# Edits to a minibinder against a nucleoside phosphorylase

The target is pyrimidine/purine nucleoside phosphorylase from Shewanella frigidimarina: MSMLQQVSVAKKANVYFNGKVISRSVVLADGSKQTFGVVLPGEYEFSTAQGEIMQVISGKFDVLLPGKTEWVAYAEASQFELAPNVSFSIRTDQISEYCCQYI

The starting minibinder has 76 residues: GLRASYERAKRIEAKNFKELMAFTKRVLKLAKKSGDPALREEAIDALLQAYLDNGYPVQDPETFKQALRNKMEALQ

Folding the sequences together gives this model.
């Protein structure tokens, strides 16, 4: 697992779905932001205002992308992109982790 | 008026994401027209809360609010 170097870490986490999704944001040296999430088993819907790249760090996610009727599986180390201003769903049957980058 | 629209946005029960996006655009347009930085920020905070209350949480609240500010400035 790679390590981020010299980052600022938000002291307060984002807590959703009664603690089943918890994320923490970091600011990299270049000023860009990444958000690291831990997701318990379940199904969750999120929205975007700007584009995002979601990278699976641990475990796996099934993802229902905007406008789709089929869930697509994403394994550890894979990623998917989200357009601005959409909603999407993720689900998993195990504790899983992601990194979100903003574009 | 503008304040009444802000208060309605705080209590919106959107039937689906499309309705929430339509409200978002309307509130941002009114907030931009106001020219008042404090009212603009109040609108942004209310919109974030509307997304959360309607079951559409976001990856990072502060990044989401900045994206809404950028969208407000881009509206005609």
């Amino acid at each position: 697992m790679s390590m981020l170097q010299q980052v600022s870490v938000a002291k307060k986490a984002n807590v959703y779905f009664n603690g089943k999704v918890i994320s923490r944001s970091v600011v990299l040296a270049d000023g860009s932001k990444q958000t690291f999430g831990v997701v318990l088993p379940g199904e969750y819907e999120f929205s975007t205002a700007q584009g995002e790249i979601m990278q699976v760090i641990s475990g796996k996610f099934d993802v229902l992308l905007p406008g789709k009727t089929e869930w697509v599986a994403y394994a550890e180390a894979s990623q998917f992109e989200l357009a601005p201003n959409v909603s999407f769903s993720i689900r998993t049957d195990q504790i899983s982790e992601y990194c979100c980058q903003y574009i | 008026g503008l304040r009444a629209s802000y208060e309605r946005a705080k209590r919106i029960e959107a039937k689906n994401f499309k309705e929430l996006m339509a409200f978002t655009k309307r509130v941002l347009k009114l907030a931009k027209k106001s020219g008042d930085p404090a009212l603009r920020e109040e609108a942004i905070d209310a919109l974030l809360q509307a997304y959360l209350d309607n079951g559409y949480p976001v990856q990072d609240p502060e990044t989401f609010k900045q994206a809404l500010r950028n969208k407000m400035e881009a509206l005609q």

The site consists mostly of β-strands, which carry target Tyr16, Lys33, Glu45 to Thr48, Asn85 to Phe88, Tyr98 and Tyr102. Target Phe17, Ala49 and Gln50 lie in loops. All structures and binding effects here come from computational prediction, not from experiments.

Each mutant is made from the best design so far, the incumbent, and compared with it. Residues belong to the binder unless marked as the target's.

## The loop after helix 3 and its surroundings

Y56Q in the loop with F64L in helix 4: good idea or bad idea for binding?

Prediction: Bad idea; binding drops. Aromatic rings give way to an amide and a branched aliphatic chain. Neither design has a reliable placement on the target, so contacts cannot explain the decline.

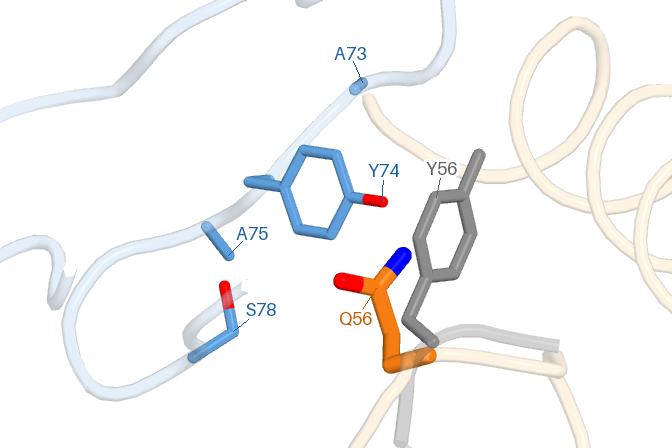
Y56Q near target Ala73, Tyr74 and Ala75, with the old binder overlaid on the new pose (old side chain gray, new orange, target residues blue). These views use one predicted model apiece and draw its polar contacts as dashes; the text goes by what most predictions agree on, which may be fewer bonds.

Y56Q with P61Y in helix 4: keep or toss?

Prediction: Toss; binding worsens. The loop again loses its ring, while a rigid proline becomes a bulky aromatic. The binding mode stays uncertain, as does the cause.

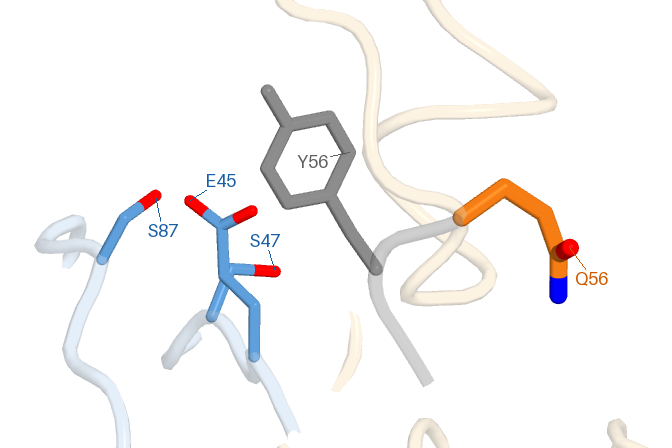
Y56Q beside target Glu45, Ser47 and Ser87.

Is the effect of Q59H in the loop and T63S in helix 4 on affinity positive, negative, or null?

Prediction: Negative. An imidazole replaces an amide and position 63 loses a methyl group, but there are no trustworthy contacts to interpret.

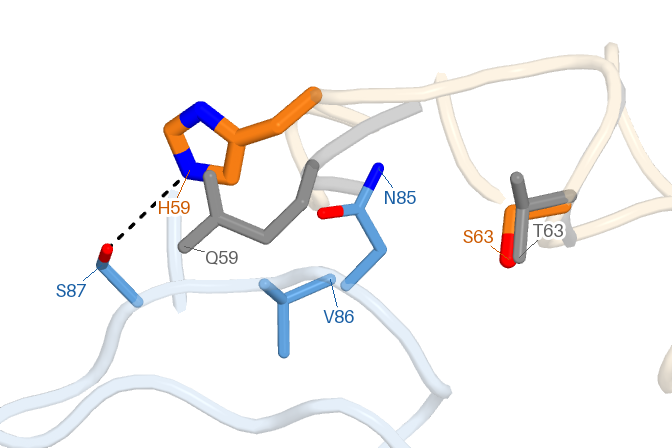
Q59H and T63S with target Asn85, Val86 and Ser87, the old binder overlaid on the new pose.

Rank M21H in helix 2 plus Y56N against the incumbent: which binds more strongly?

Prediction: Neither; they look equivalent, and the start stays. This mutant does settle into a defined pose, with His21 against target Asn85 and Asn56 hydrogen bonding to target Glu45, Ser47 and Ser87. Those polar bonds may only repay the cost of shedding water.

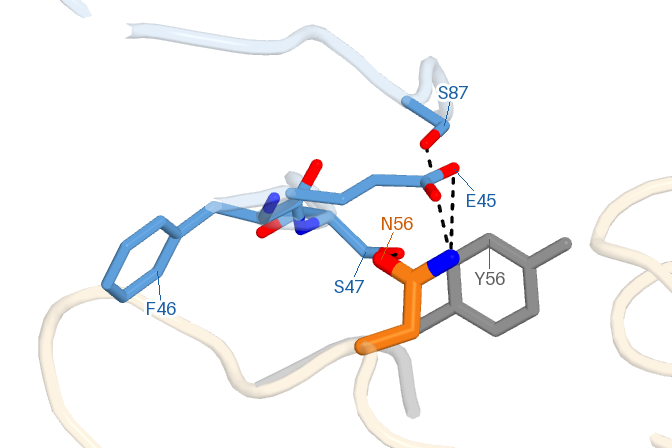
Y56N among target Glu45, Phe46, Ser47 and Ser87.

Is the pair of loop edits E13K and P57G an upgrade for binding?

Prediction: Yes, a large one, and both carry forward. Where the start had no dependable pose, Gly57 now forms backbone-to-backbone hydrogen bonds with target Glu45 and Ser47. Lys13 makes no lasting contact. Glycine probably supplies the flexibility and backbone NH that proline lacks for pairing with a strand, though neither edit is tested alone.

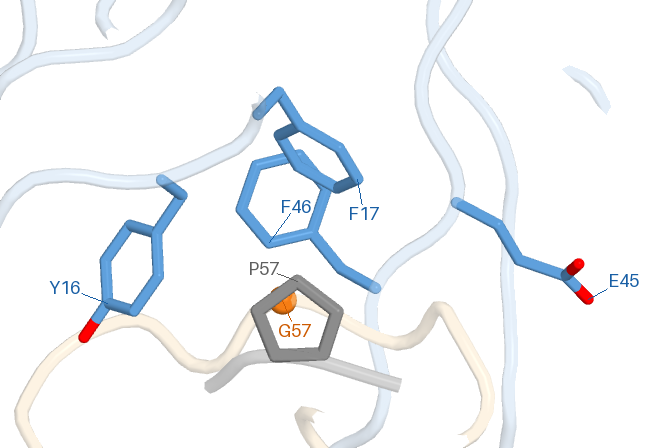
P57G with target Tyr16, Phe17, Glu45 and Phe46.

## The helices and loop along the target's strands

L52Y in helix 3 with G55Y in the loop: good idea or bad idea?

Prediction: Bad idea; binding drops sharply. Tyr52 rests on target Tyr16 as leucine did, and Tyr55, like glycine, only grazes target Phe17 and Glu45. These similar contacts leave the loss unexplained.

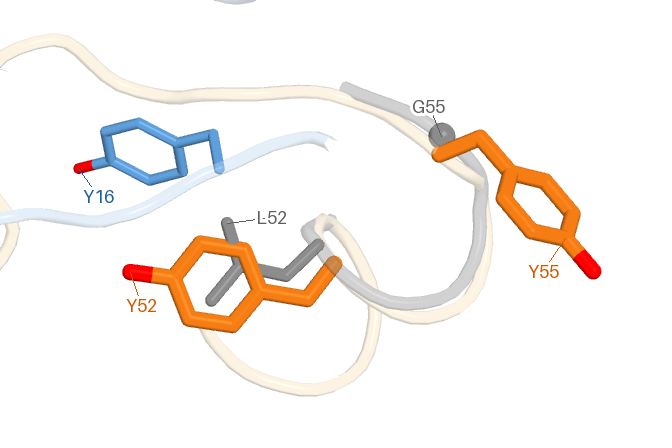
L52Y and G55Y near target Tyr16.

A67G and K71L, both in helix 4: keep or toss?

Prediction: Keep; binding improves greatly, making this the incumbent. Ala67 sat against target Ala49, whereas Gly67 just brushes target Ala49 and Gln50. Leu71 gives up lysine's hydrogen bond to target Asn85. Elsewhere, binder Phe17 leaves target Ser47, while Thr63 gains packing and a backbone hydrogen bond with target Gln50. Removing a methyl may let the helix seat differently, but the credit belongs to the pair.

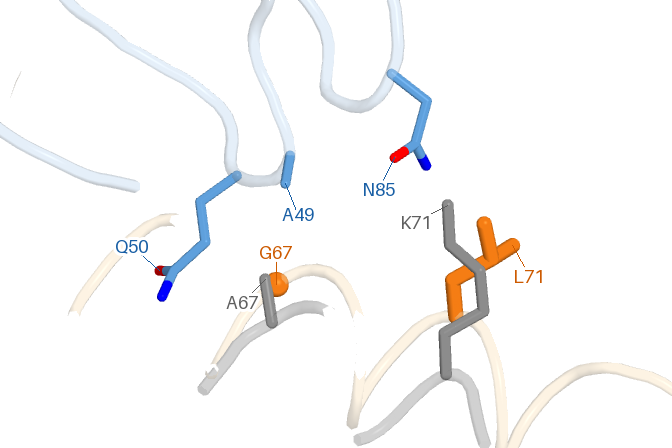
A67G and K71L facing target Ala49, Gln50 and Asn85.

Is the effect of the loop edits G55R and V58K positive, negative, or null?

Prediction: Strongly negative for affinity. Arg55 remains peripheral. Lys58 keeps valine's contacts with target Tyr16 and adds a hydrogen bond to target Ser47. Despite other gains, Tyr56, Gln59 and Thr63 lose contacts with target Ser87, Glu52 and Lys33, respectively. The long, charged side chains may shift the loop.

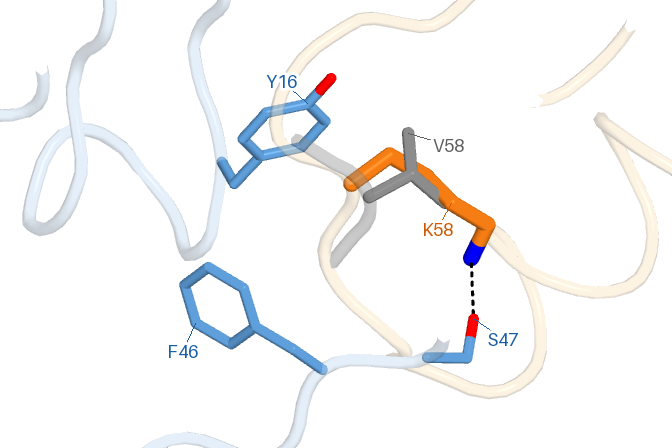
V58K beside target Tyr16, Phe46 and Ser47.

Rank F17L in helix 2 plus F64A in helix 4 against the incumbent: which binds more strongly?

Prediction: The incumbent, by far. Its Phe17 covers target Asn85 to Ser87, and its Phe64 covers target Ser47 to Ala49. The mutant cannot be placed reliably, suggesting that smaller side chains fail to replace broad rings over these small residues.

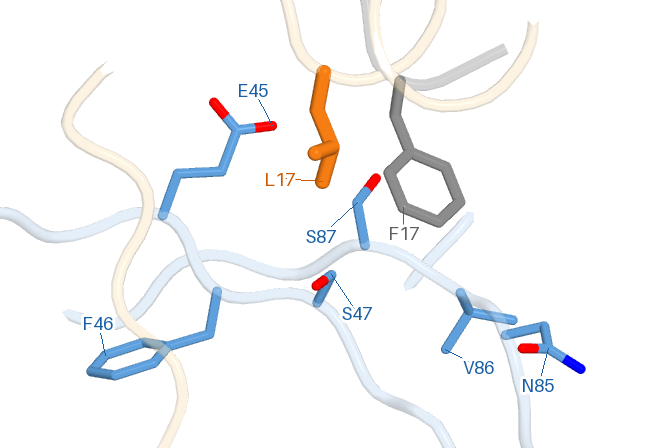
F17L with target Glu45 to Ser47 and Asn85 to Ser87.

Is Y56N alone an upgrade for binding?

Prediction: No, it is a steep downgrade. Tyr56 lies across target Glu45, Ser47 and Ser87, which Asn56 scarcely reaches. Gln59 also loses contacts with target Asn14 and Glu52. The ring appears to steady this loop. Asparagine's earlier tie came alongside M21H and Pro57, when there was perhaps little fit to lose.

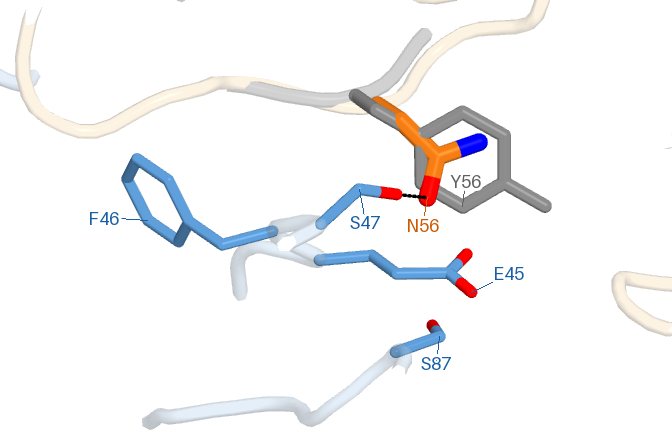
Y56N opposite target Glu45, Phe46, Ser47 and Ser87.

Q66N and G67I in helix 4: good idea or bad idea?

Prediction: Bad idea; affinity falls a long way. Gln66 and Gly67 skim the target loop around Gln50, and the mutant has no clear pose. Branched isoleucine plausibly crowds this close approach, although Q66N may contribute.

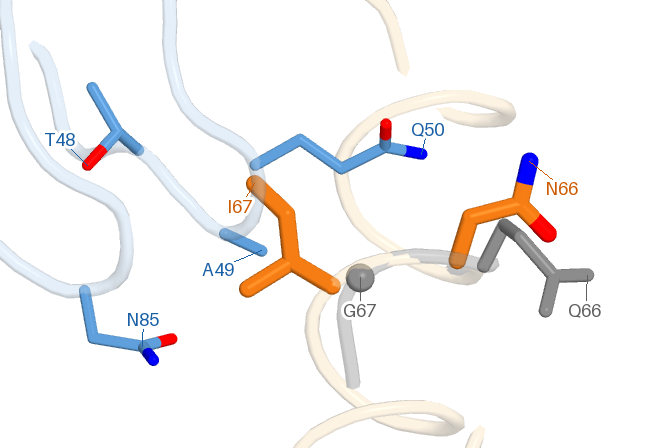
G67I and Q66N near target Thr48, Ala49 and Gln50, the mutant overlaid on the earlier pose.

## The loop's backbone and polar side chains

G57L with D60W: keep or toss?

Prediction: Toss; binding worsens greatly. In the incumbent, Gly57 pairs with the target strand, while Asp60 hydrogen bonds to target Ser25 and forms a salt bridge with target Lys33. The mutant's placement is uncertain. Crowding at the strand, loss of the charge, or both could be responsible.

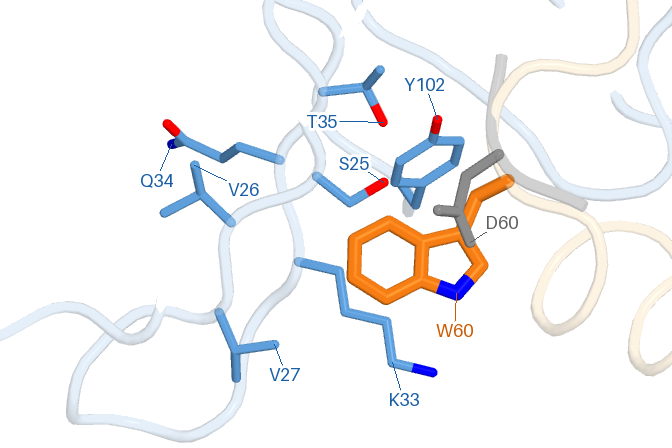
D60W near target Ser25, Lys33, Thr35 and Tyr102.

Is the effect of V58Y and Q59D on affinity positive, negative, or null?

Prediction: Negative. Tyr58 preserves valine's contacts with target Tyr16. Asp59 hydrogen bonds to target Ser23, Tyr98 and Tyr102, but lacks glutamine's packing against target Phe46, Glu52, Cys100 and Tyr102. A longer, neutral side chain may suit this partly aromatic patch better.

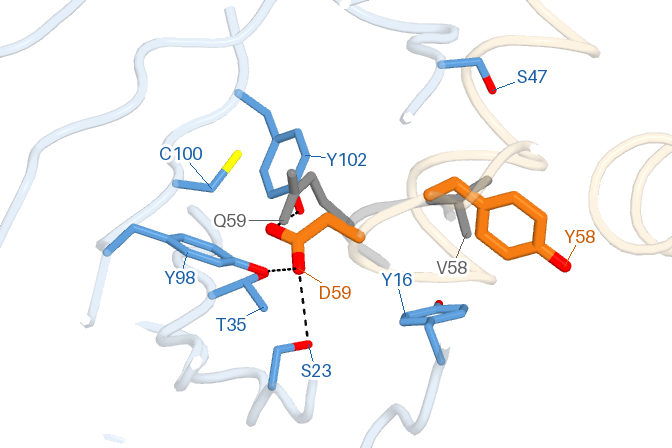
Q59D and V58Y among target Tyr16, Ser23, Tyr98 and Tyr102.

## The amino terminus and the rings around target Ser47

Rank G1S, at the amino terminus, against the incumbent: which binds more strongly?

Prediction: Neither; they look equivalent, and Gly1 stays. Neither residue holds a contact with the target. Thr63 loses its hydrogen bond to target Lys33 without evident cost.

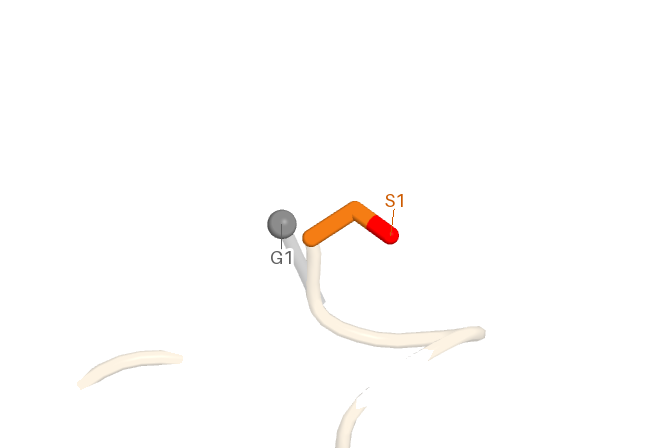
G1S, with no target residue near enough to draw.

Is Y51H in helix 3 an upgrade for binding?

Prediction: Yes, and it joins the incumbent. Tyr51 leaned on target Ser47, whereas His51 hydrogen bonds to it. Binder Phe17 regains contact with that serine, and Tyr56 reaches target Phe46. The smaller polar ring seems to suit the serine while leaving its neighbours room.

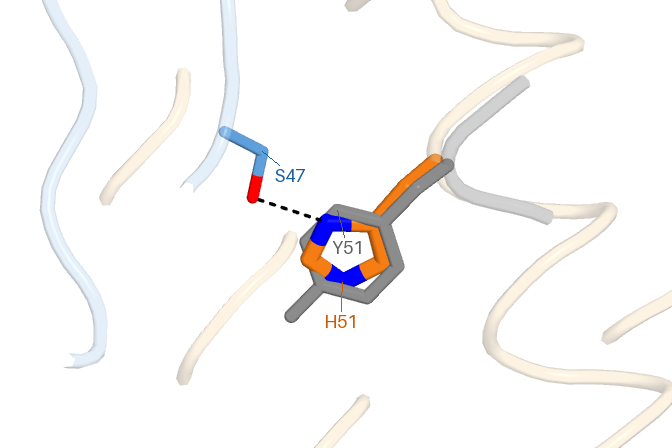
Y51H next to target Ser47.

F17H in helix 2: good idea or bad idea?

Prediction: Neither, really. Binding holds steady, and binder Phe17 stays. His17 still lies against target Val86 and Ser87, exchanging packing on target Ser47 and Asn85 for a hydrogen bond to that serine. Either flat ring apparently serves.

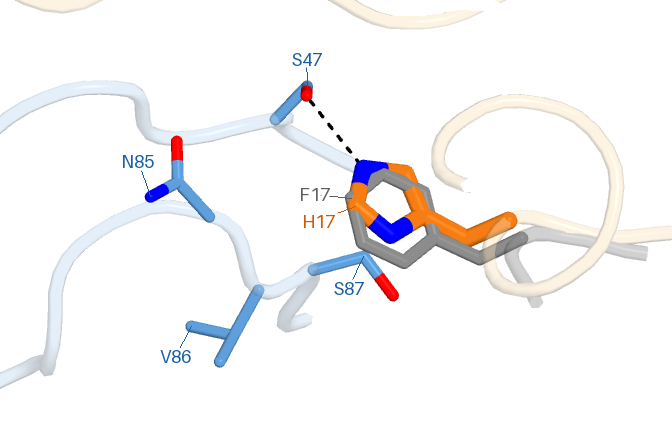
F17H with target Ser47, Asn85, Val86 and Ser87.

Y56N and D60Y in the loop: keep or toss?

Prediction: Toss; binding is much weaker. The edits remove the ring spanning target Glu45 to Ser47 and Ser87, and the carboxylate engaging target Ser25 and Lys33. No dependable pose remains. Y56N is already costly alone, so the share of D60Y is unclear.

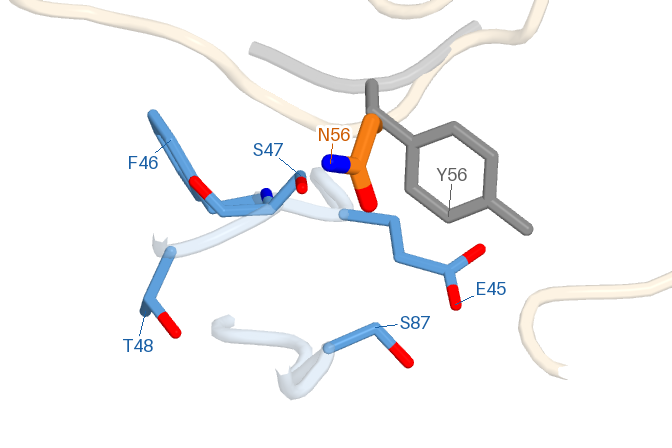
Y56N near target Glu45 to Thr48 and Ser87, the mutant overlaid on the earlier pose.

## The whole interface

The best design, predicted to bind far better than the start, carries E13K, Y51H, P57G, A67G and K71L: GLRASYERAKRIKAKNFKELMAFTKRVLKLAKKSGDPALREEAIDALLQAHLDNGYGVQDPETFKQGLRNLMEALQ

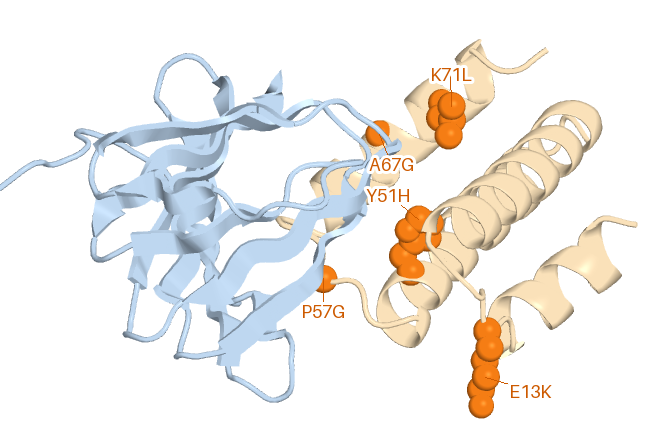
The final complex, with the target pale blue, the binder pale orange and side chains that differ from the start as orange spheres.

The predictions favor a loop that pairs with the target's strand through Gly57, flanked by aromatic Tyr56 and by Val58 against target Tyr16. They also favor a long, neutral amide at 59 reaching toward target Tyr98, and a carboxylate at 60 facing target Lys33.

Around that loop, the favored design offers His51 as a hydrogen-bond partner for target Ser47, phenylalanine or histidine at 17, and Phe64 over target Ser47 to Ala49. Thr63 and a minimal residue at 67 meet the target loop at Gln50.

The predictions argue against trading Tyr56 for an amide. With less certainty, because the edits come in pairs, they also discourage bulk at 55, 57 or 67, a smaller side chain at 64, aspartate at 59, and an aromatic in place of Asp60.